Scientist: This site surrounds its hydrophobic patches with arginines, a lysine and polar amides, so a binder has to cover greasy surface while finding partners for charges and hydrogen bonds. The target is a carboxymuconolactone decarboxylase-like domain-containing protein from Actinomycetota.

The target sequence is: MATDTGRALRERAQGRKAPQLQQALVDLDGRLGQWSDEFIFGDVWDGDEMSFEDRMLVAITALAATGRTNQLRNYLHGALQDGIPADKLQSALRMLVVYVGFPGAINALQELQAAVQVHERAQR

The starting 93-residue minibinder, our first reference, is: SMTEDQLKAKYADQLTEEQMDKLLNIVEAQIDAAATQGPTLDELVAMAKAAAAKTGLGFVKEEVIRDAVKQLVRALGYELSTEDNRLKVLPNV

The predicted pose of the binder on its target:
């Protein structure tokens, strides 16, 4: 598995903090760090059968639905930095009303609002 | 948690929206530059205050800067540890 490819995909998915996120993971457990580079981003995220944007929407929706708020924030920043439109992200998270109810969807949409405000300010 | 729009509303009598945007840009840059060093909240506030003073925002009170730091630490996906009040990067995939 290509460790350099995995790190590049992680950086695209989680944005400029990706190296710090990987180091924190390695510091917690070296095997989790290895599997993040080699298996998650080097294998699961690698391939042409699904676009990078579609993989991002799957990850963001799953993290939002399971209430993993800190990880959700990192992926929302990565998505905005990659150029995924904020209104597309909003539409995807709104669907959670159907599957996890209003409270979960509201939490995820608030996280998106915060990430958009950071991102848009940097573009000014 | 307080959004950037809520910060602008809270301090509208002290800063314009444009001044708050400028302050938030400065605070974000200080957080990102210092993140790997694990600074305390107080250290981040001091760094941001010093940086703001260089750009014509020296009038900004410390309480405004502190709220901006707290909001951006969270919004950027960092955490302030409750044990030592230091900025942490959480393990993440």
């Amino acid at each position: 598995m290509a460790t350099d490819t995995g790190r590049a995909l992680r950086e695209r998915a989680q944005g400029r903090k990706a190296p710090q996120l990987q180091q924190a993971l390695v510091d917690l457990d070296g095997r989790l760090g290895q599997w993040s580079d080699e298996f998650i981003f080097g294998d699961v995220w690698d391939g042409d059968e699904m676009s990078f944007e579609d993989r991002m929407l799957v990850a963001i929706t799953a993290l939002a639905a399971t209430g993993r708020t800190n990880q959700l924030r990192n992926y929302l920043h990565g998505a905005l930095q990659d150029g995924i439109p904020a209104d597309k992200l909003q539409s995807a998270l709104r669907m959670l009303v159907v599957y996890v109810g209003f409270p979960g969807a509201i939490n995820a949409l608030q996280e998106l609002q915060a990430a958009v405000q950071v991102h848009e300010r940097a573009q000014r | 948690s307080m959004t950037e729009d809520q910060l602008k509303a809270k301090y509208a009598d002290q800063l314009t929206e444009e001044q708050m945007d400028k302050l938030l840009n400065i605070v974000e840059a200080q957080i990102d530059a210092a993140a790997t060093q694990g600074p305390t909240l107080d250290e981040l506030v001091a760094m941001a205050k010093a940086a703001a003073a260089k750009t014509g925002l020296g009038f900004v009170k410390e309480e405004v800067i502190r709220d901006a730091v707290k909001q951006l630490v969270r919004a950027l996906g960092y955490e302030l540890s409750t044990e030592d009040n230091r900025l942490k990067v959480l393990p993440n995939v």

Colleague: All the structures and binding effects here are computed, not measured in a laboratory. Each design is compared with the reference, meaning the best one so far.

Scientist: Is R74K, in the binder's fourth helix, a stronger binder than the reference?

Colleague: No, it is predicted to be equivalent. Lysine still lies against the target's like-charged Arg73, but gives up arginine's salt bridge to the target's Glu111. That bridge apparently contributes little.

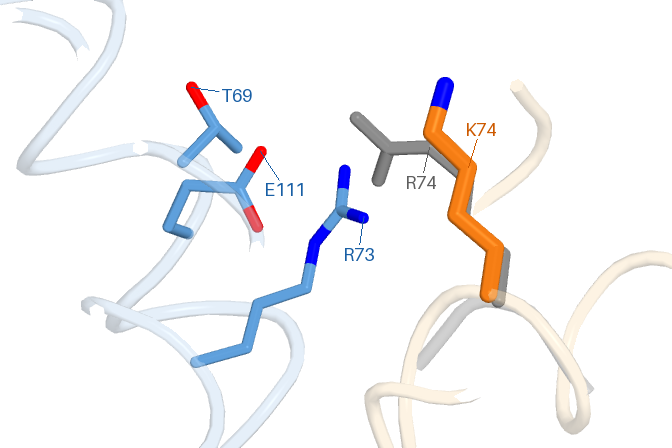
R74K is shown with the target's Thr69, Arg73 and Glu111, with the old side chain gray, the new one orange and target residues blue. Each close-up shows one of several predicted models, with close polar atoms joined by dashes; the text goes by what most predictions agree on, which may be fewer bonds.

Scientist: Compare its neighbor A75L with the reference: which binds more tightly?

Colleague: A75L does, in the prediction. Leucine keeps alanine's backbone hydrogen bond to the target's His77 and also reaches the target's Val118. Covering that hydrophobic side chain plausibly helps, though contacts elsewhere shift too, including a new hydrogen bond from binder Thr3 to the target's Gln117. This becomes the reference.

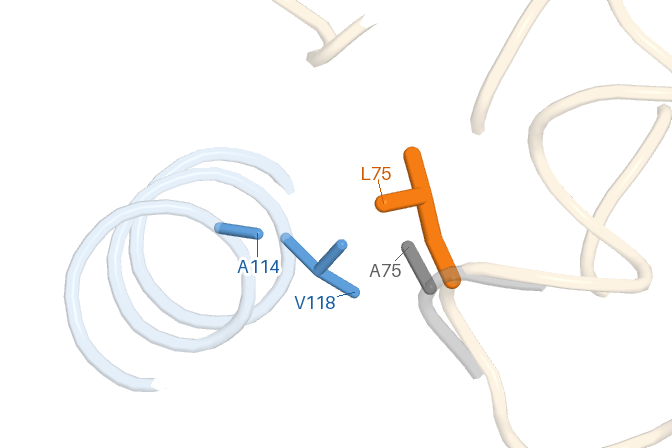
A75L is shown with the target's Ala114 and Val118.

Scientist: Is E28Y, in the second helix, likely to gain or lose affinity?

Colleague: Likely to lose a great deal. Glutamate forms salt bridges with the target's Arg16 and Arg121, whereas tyrosine rests against Val118, Arg121 and Ala122. The added packing seems a poor trade for a negative charge between arginines.

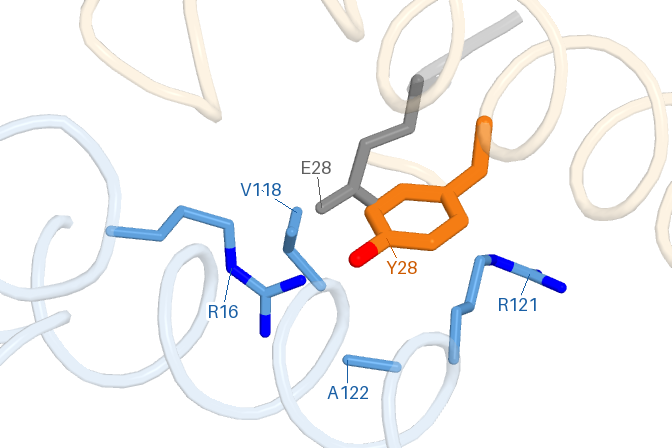
E28Y is shown with the target's Arg16, Val118, Arg121 and Ala122.

Scientist: Does Y78P, in the loop after the fourth helix, bind more strongly?

Colleague: No, it is predicted to be far weaker. Tyrosine lies along the target's Lys17, and with proline no reliable binding arrangement emerges. Proline removes the aromatic ring and constrains the backbone, and either could be responsible.

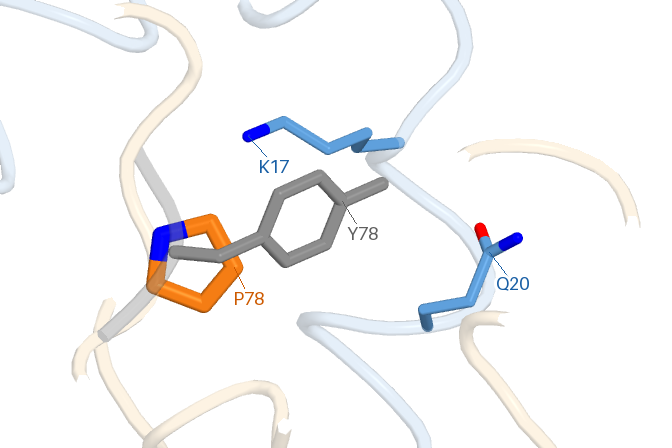
Y78P is shown with the target's Lys17 and Gln20.

Scientist: Which binds more tightly, the reference or E4T in the first helix?

Colleague: The reference, by a wide predicted margin. Binder Glu4 sits against the target's Gln117, Val118 and Arg121, forming a salt bridge with the arginine. Threonine is shorter and neutral, so probably cannot do that job, and the complex becomes uncertain.

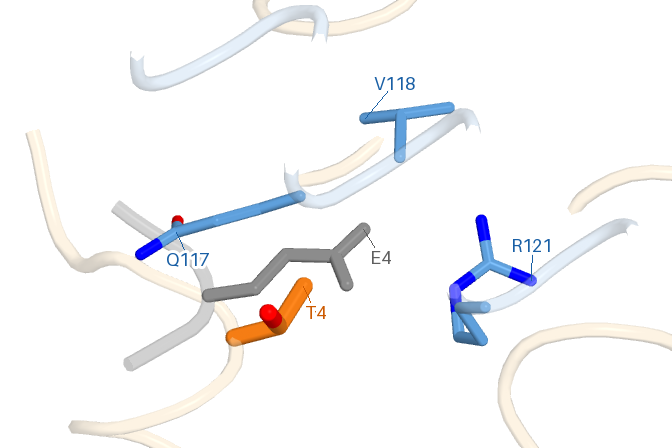
E4T is shown with the target's Gln117, Val118 and Arg121.

Scientist: Assess L24W+N92Y, in the second helix and the C-terminal tail.

Colleague: Expect a large loss of affinity. Binder Leu24 touches the target's Arg121, while binder Asn92 nestles against Leu21 and Gln71 and hydrogen-bonds to Arg10, Asn70 and Asn74. With the aromatic pair, the binder cannot be placed reliably. Crowding is plausible, but neither replacement can be blamed alone.

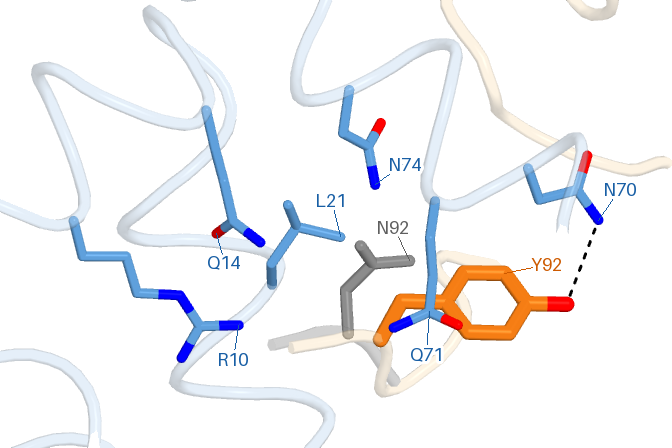
The N92Y replacement is shown with the target's Arg10, Gln14, Leu21, Asn70, Gln71 and Asn74.

Scientist: Is D32E, in the second helix, stronger than the reference?

Colleague: No, the two look equivalent in the prediction. Aspartate has a salt bridge to the target's Arg16 and a backbone hydrogen bond to Gln20, while the longer glutamate finds no lasting partner. Those contacts may be dispensable, or offset by shifts in the binder's tail. Asp32 stays.

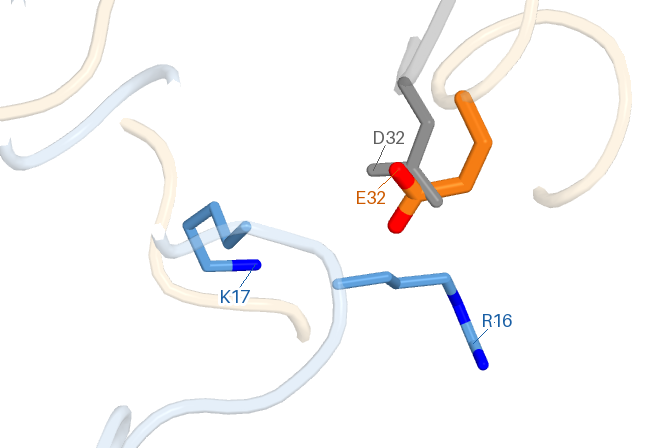
D32E is shown with the target's Arg16 and Lys17.

Scientist: Compare E4L with the reference.

Colleague: The reference is predicted to bind far more tightly. Leucine offers hydrocarbon for packing but no charge for the target's Arg121, and no dependable complex results. Hydrophobic bulk evidently does not stand in for glutamate.

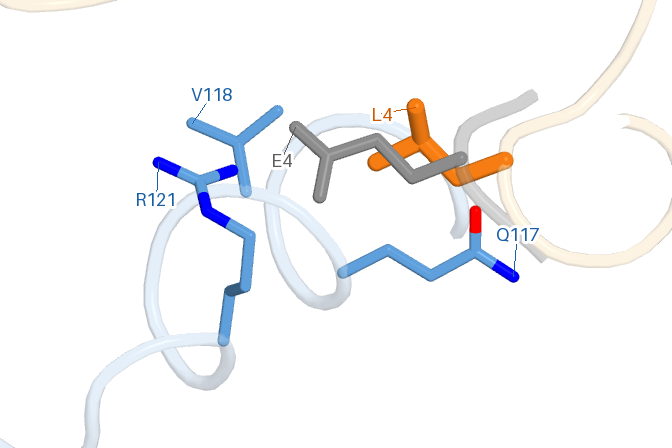
E4L is shown with the target's Gln117, Val118 and Arg121.

Scientist: Would G77S+N92S, both beyond the fourth helix, gain or lose affinity?

Colleague: It is likely to gain. Binder Gly77 offers only a backbone hydrogen bond to the target's Asn70. Serine adds side-chain hydrogen bonding there, a backbone bond to Lys17 and packing against Arg73. Binder Ser92 keeps its bonds to the target's Arg10 and Asn74 and bonds to Gln71, but leaves Leu21 and Asn70. This comparison cannot divide the credit, and both serines enter the reference.

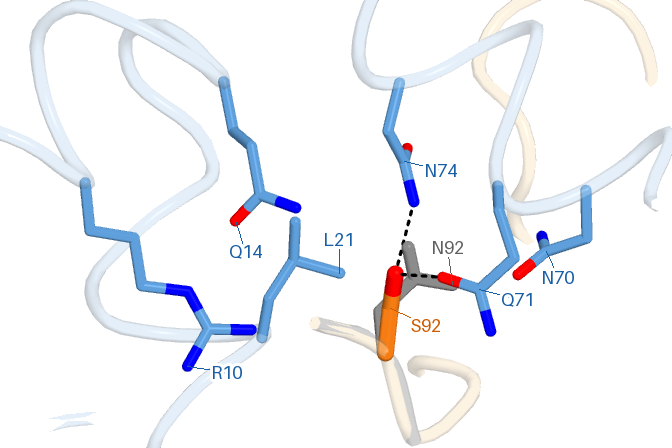
The N92S replacement is shown with the target's Arg10, Gln14, Leu21, Asn70, Gln71 and Asn74.

Scientist: Is T3I, near the N-terminus, a stronger binder?

Colleague: No, the prediction is much weaker. Threonine touches the target's Ala114 and hydrogen-bonds to Gln117, while the isoleucine design has no convincing placement. Both are beta-branched, so the missing hydroxyl or the extra bulk is the likelier cause.

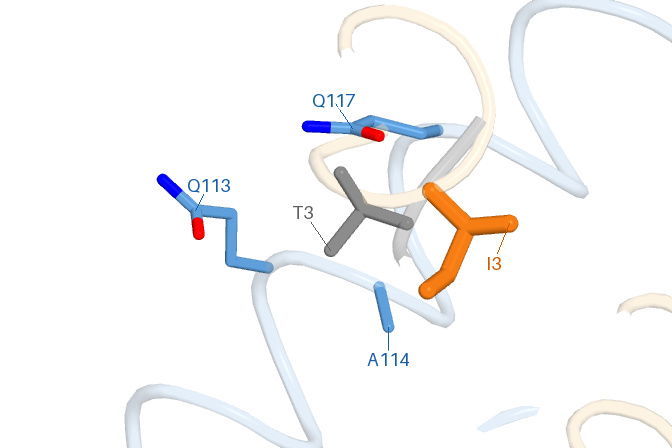
T3I, laid onto the earlier design's pose, is shown with the target's Gln113, Ala114 and Gln117.

Scientist: Between E28D and the reference, which binds more tightly?

Colleague: E28D is predicted to. Aspartate retains the salt bridges to the target's Arg16 and Arg121 and adds packing against Arg121. Binder Asp32 meanwhile exchanges its Arg16 bridge for a hydrogen bond to the target's Gln20. Taken with the tyrosine result, this suggests that the charge matters and fits better on a shorter side chain. Asp28 joins the reference.

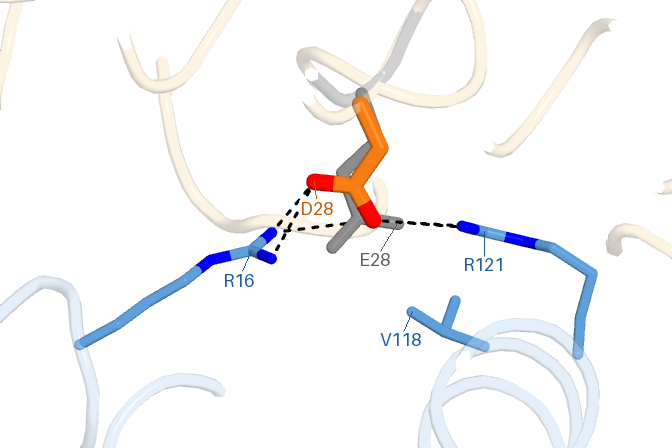
E28D is shown with the target's Arg16, Val118 and Arg121.

Scientist: Assess L72I, in the fourth helix.

Colleague: It is likely to lose affinity heavily. Leucine only grazes the target's Val118 and Arg121, and isoleucine grazes Arg121. Binder Asp28 stops packing against that arginine, but such small changes hardly explain the drop.

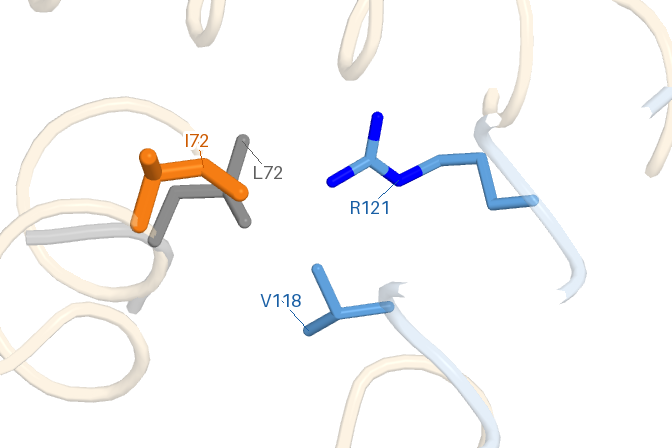
L72I is shown with the target's Val118 and Arg121.

Scientist: Does S92V bind more strongly than the reference?

Colleague: No, predicted binding is about the same. In the current reference, Ser92 holds the target's Arg10 through a backbone hydrogen bond. Valine preserves that and adds contact with Gln71, so the hydroxyl seems optional. The serine stays.

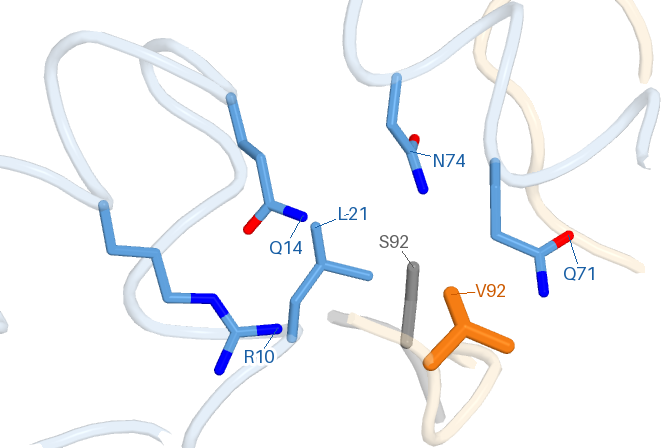
S92V is shown with the target's Arg10, Gln14, Leu21, Gln71 and Asn74.

Scientist: Which is tighter, L72K or the reference?

Colleague: The reference, by far, in the prediction. Lysine gives no trustworthy complex. A positive charge near the target's Arg121 could hurt, but neutral isoleucine also fares badly. Perhaps leucine's particular shape supports the binder's own packing.

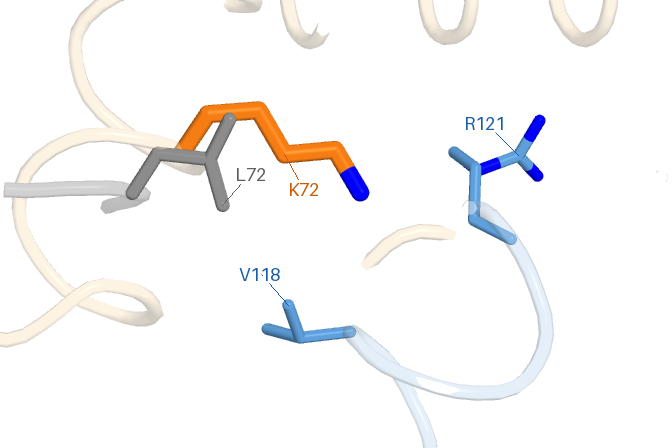
L72K is shown with the target's Val118 and Arg121.

Scientist: Is E4N likely to gain or lose affinity?

Colleague: Likely to lose substantially. Asparagine still touches the target's Gln117, but the Arg121 salt bridge and Val118 contact disappear, and binder Thr3 lets go as well. Threonine, leucine and asparagine all lack glutamate's charge and reach, which probably anchor this end.

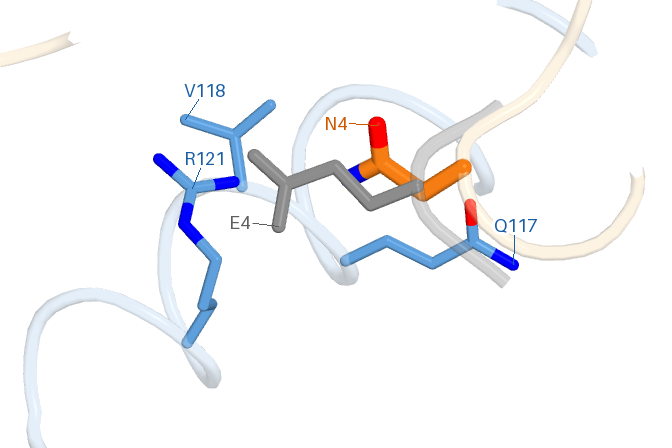
E4N is shown with the target's Gln117, Val118 and Arg121.

Scientist: Is S92N, restoring the original residue, a stronger binder?

Colleague: No, it is computed to be equivalent. Asparagine keeps the backbone bond to the target's Arg10, hydrogen-bonds to Gln14 and touches Leu21 and Gln71. Since undoing this replacement has little effect, the earlier paired gain probably comes from Ser77. The reference stands.

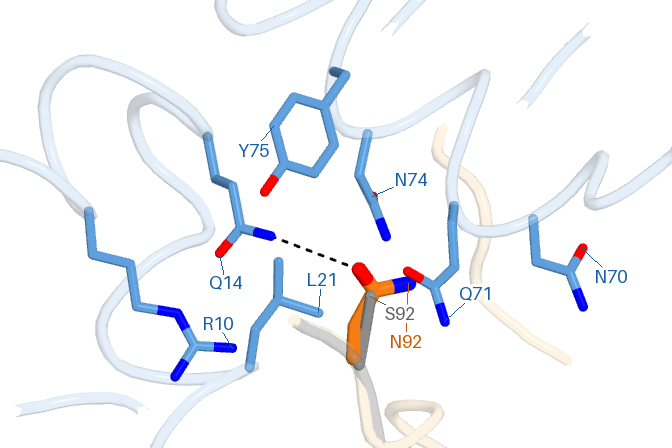
S92N is shown with the target's Arg10, Gln14, Leu21, Asn70, Gln71, Asn74 and Tyr75.

Scientist: Which design is best overall?

Colleague: The one carrying E28D+A75L+G77S+N92S. It is predicted to bind far better than the start, with a confidently modelled interface.

Its sequence is: SMTEDQLKAKYADQLTEEQMDKLLNIVDAQIDAAATQGPTLDELVAMAKAAAAKTGLGFVKEEVIRDAVKQLVRLLSYELSTEDNRLKVLPSV

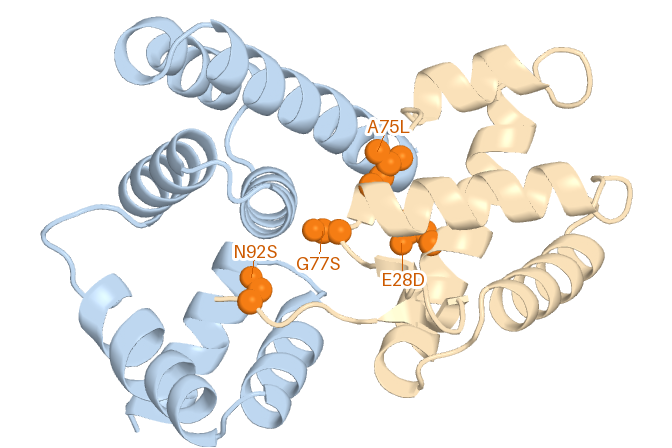
The final complex shows the target in pale blue, the binder in pale orange and the side chains that differ from the start as orange spheres.

Scientist: So what does this target want from a binder?

Colleague: The predictions favor well-placed acids: binder Glu4 facing the target's Arg121, and the short Asp28 between Arg16 and Arg121. They favor small hydroxyl side chains at binder positions 3 and 77, beside the target's Gln117 and Asn70 respectively. They also favor leucine at 75 against the target's Val118, tyrosine at 78 along its Lys17, and leucine at 72 despite its slight contact. The tail's Val89, Pro91 and Val93 cover hydrophobic target surface, though no replacement probes them.

There is latitude at binder position 32 for either acid, at 74 for arginine or lysine, and at 92 for serine, valine or asparagine. The predictions argue against neutral residues at 4, tyrosine at 28, isoleucine at 3, isoleucine or lysine at 72, proline at 78, and large aromatics at 24 and 92 together.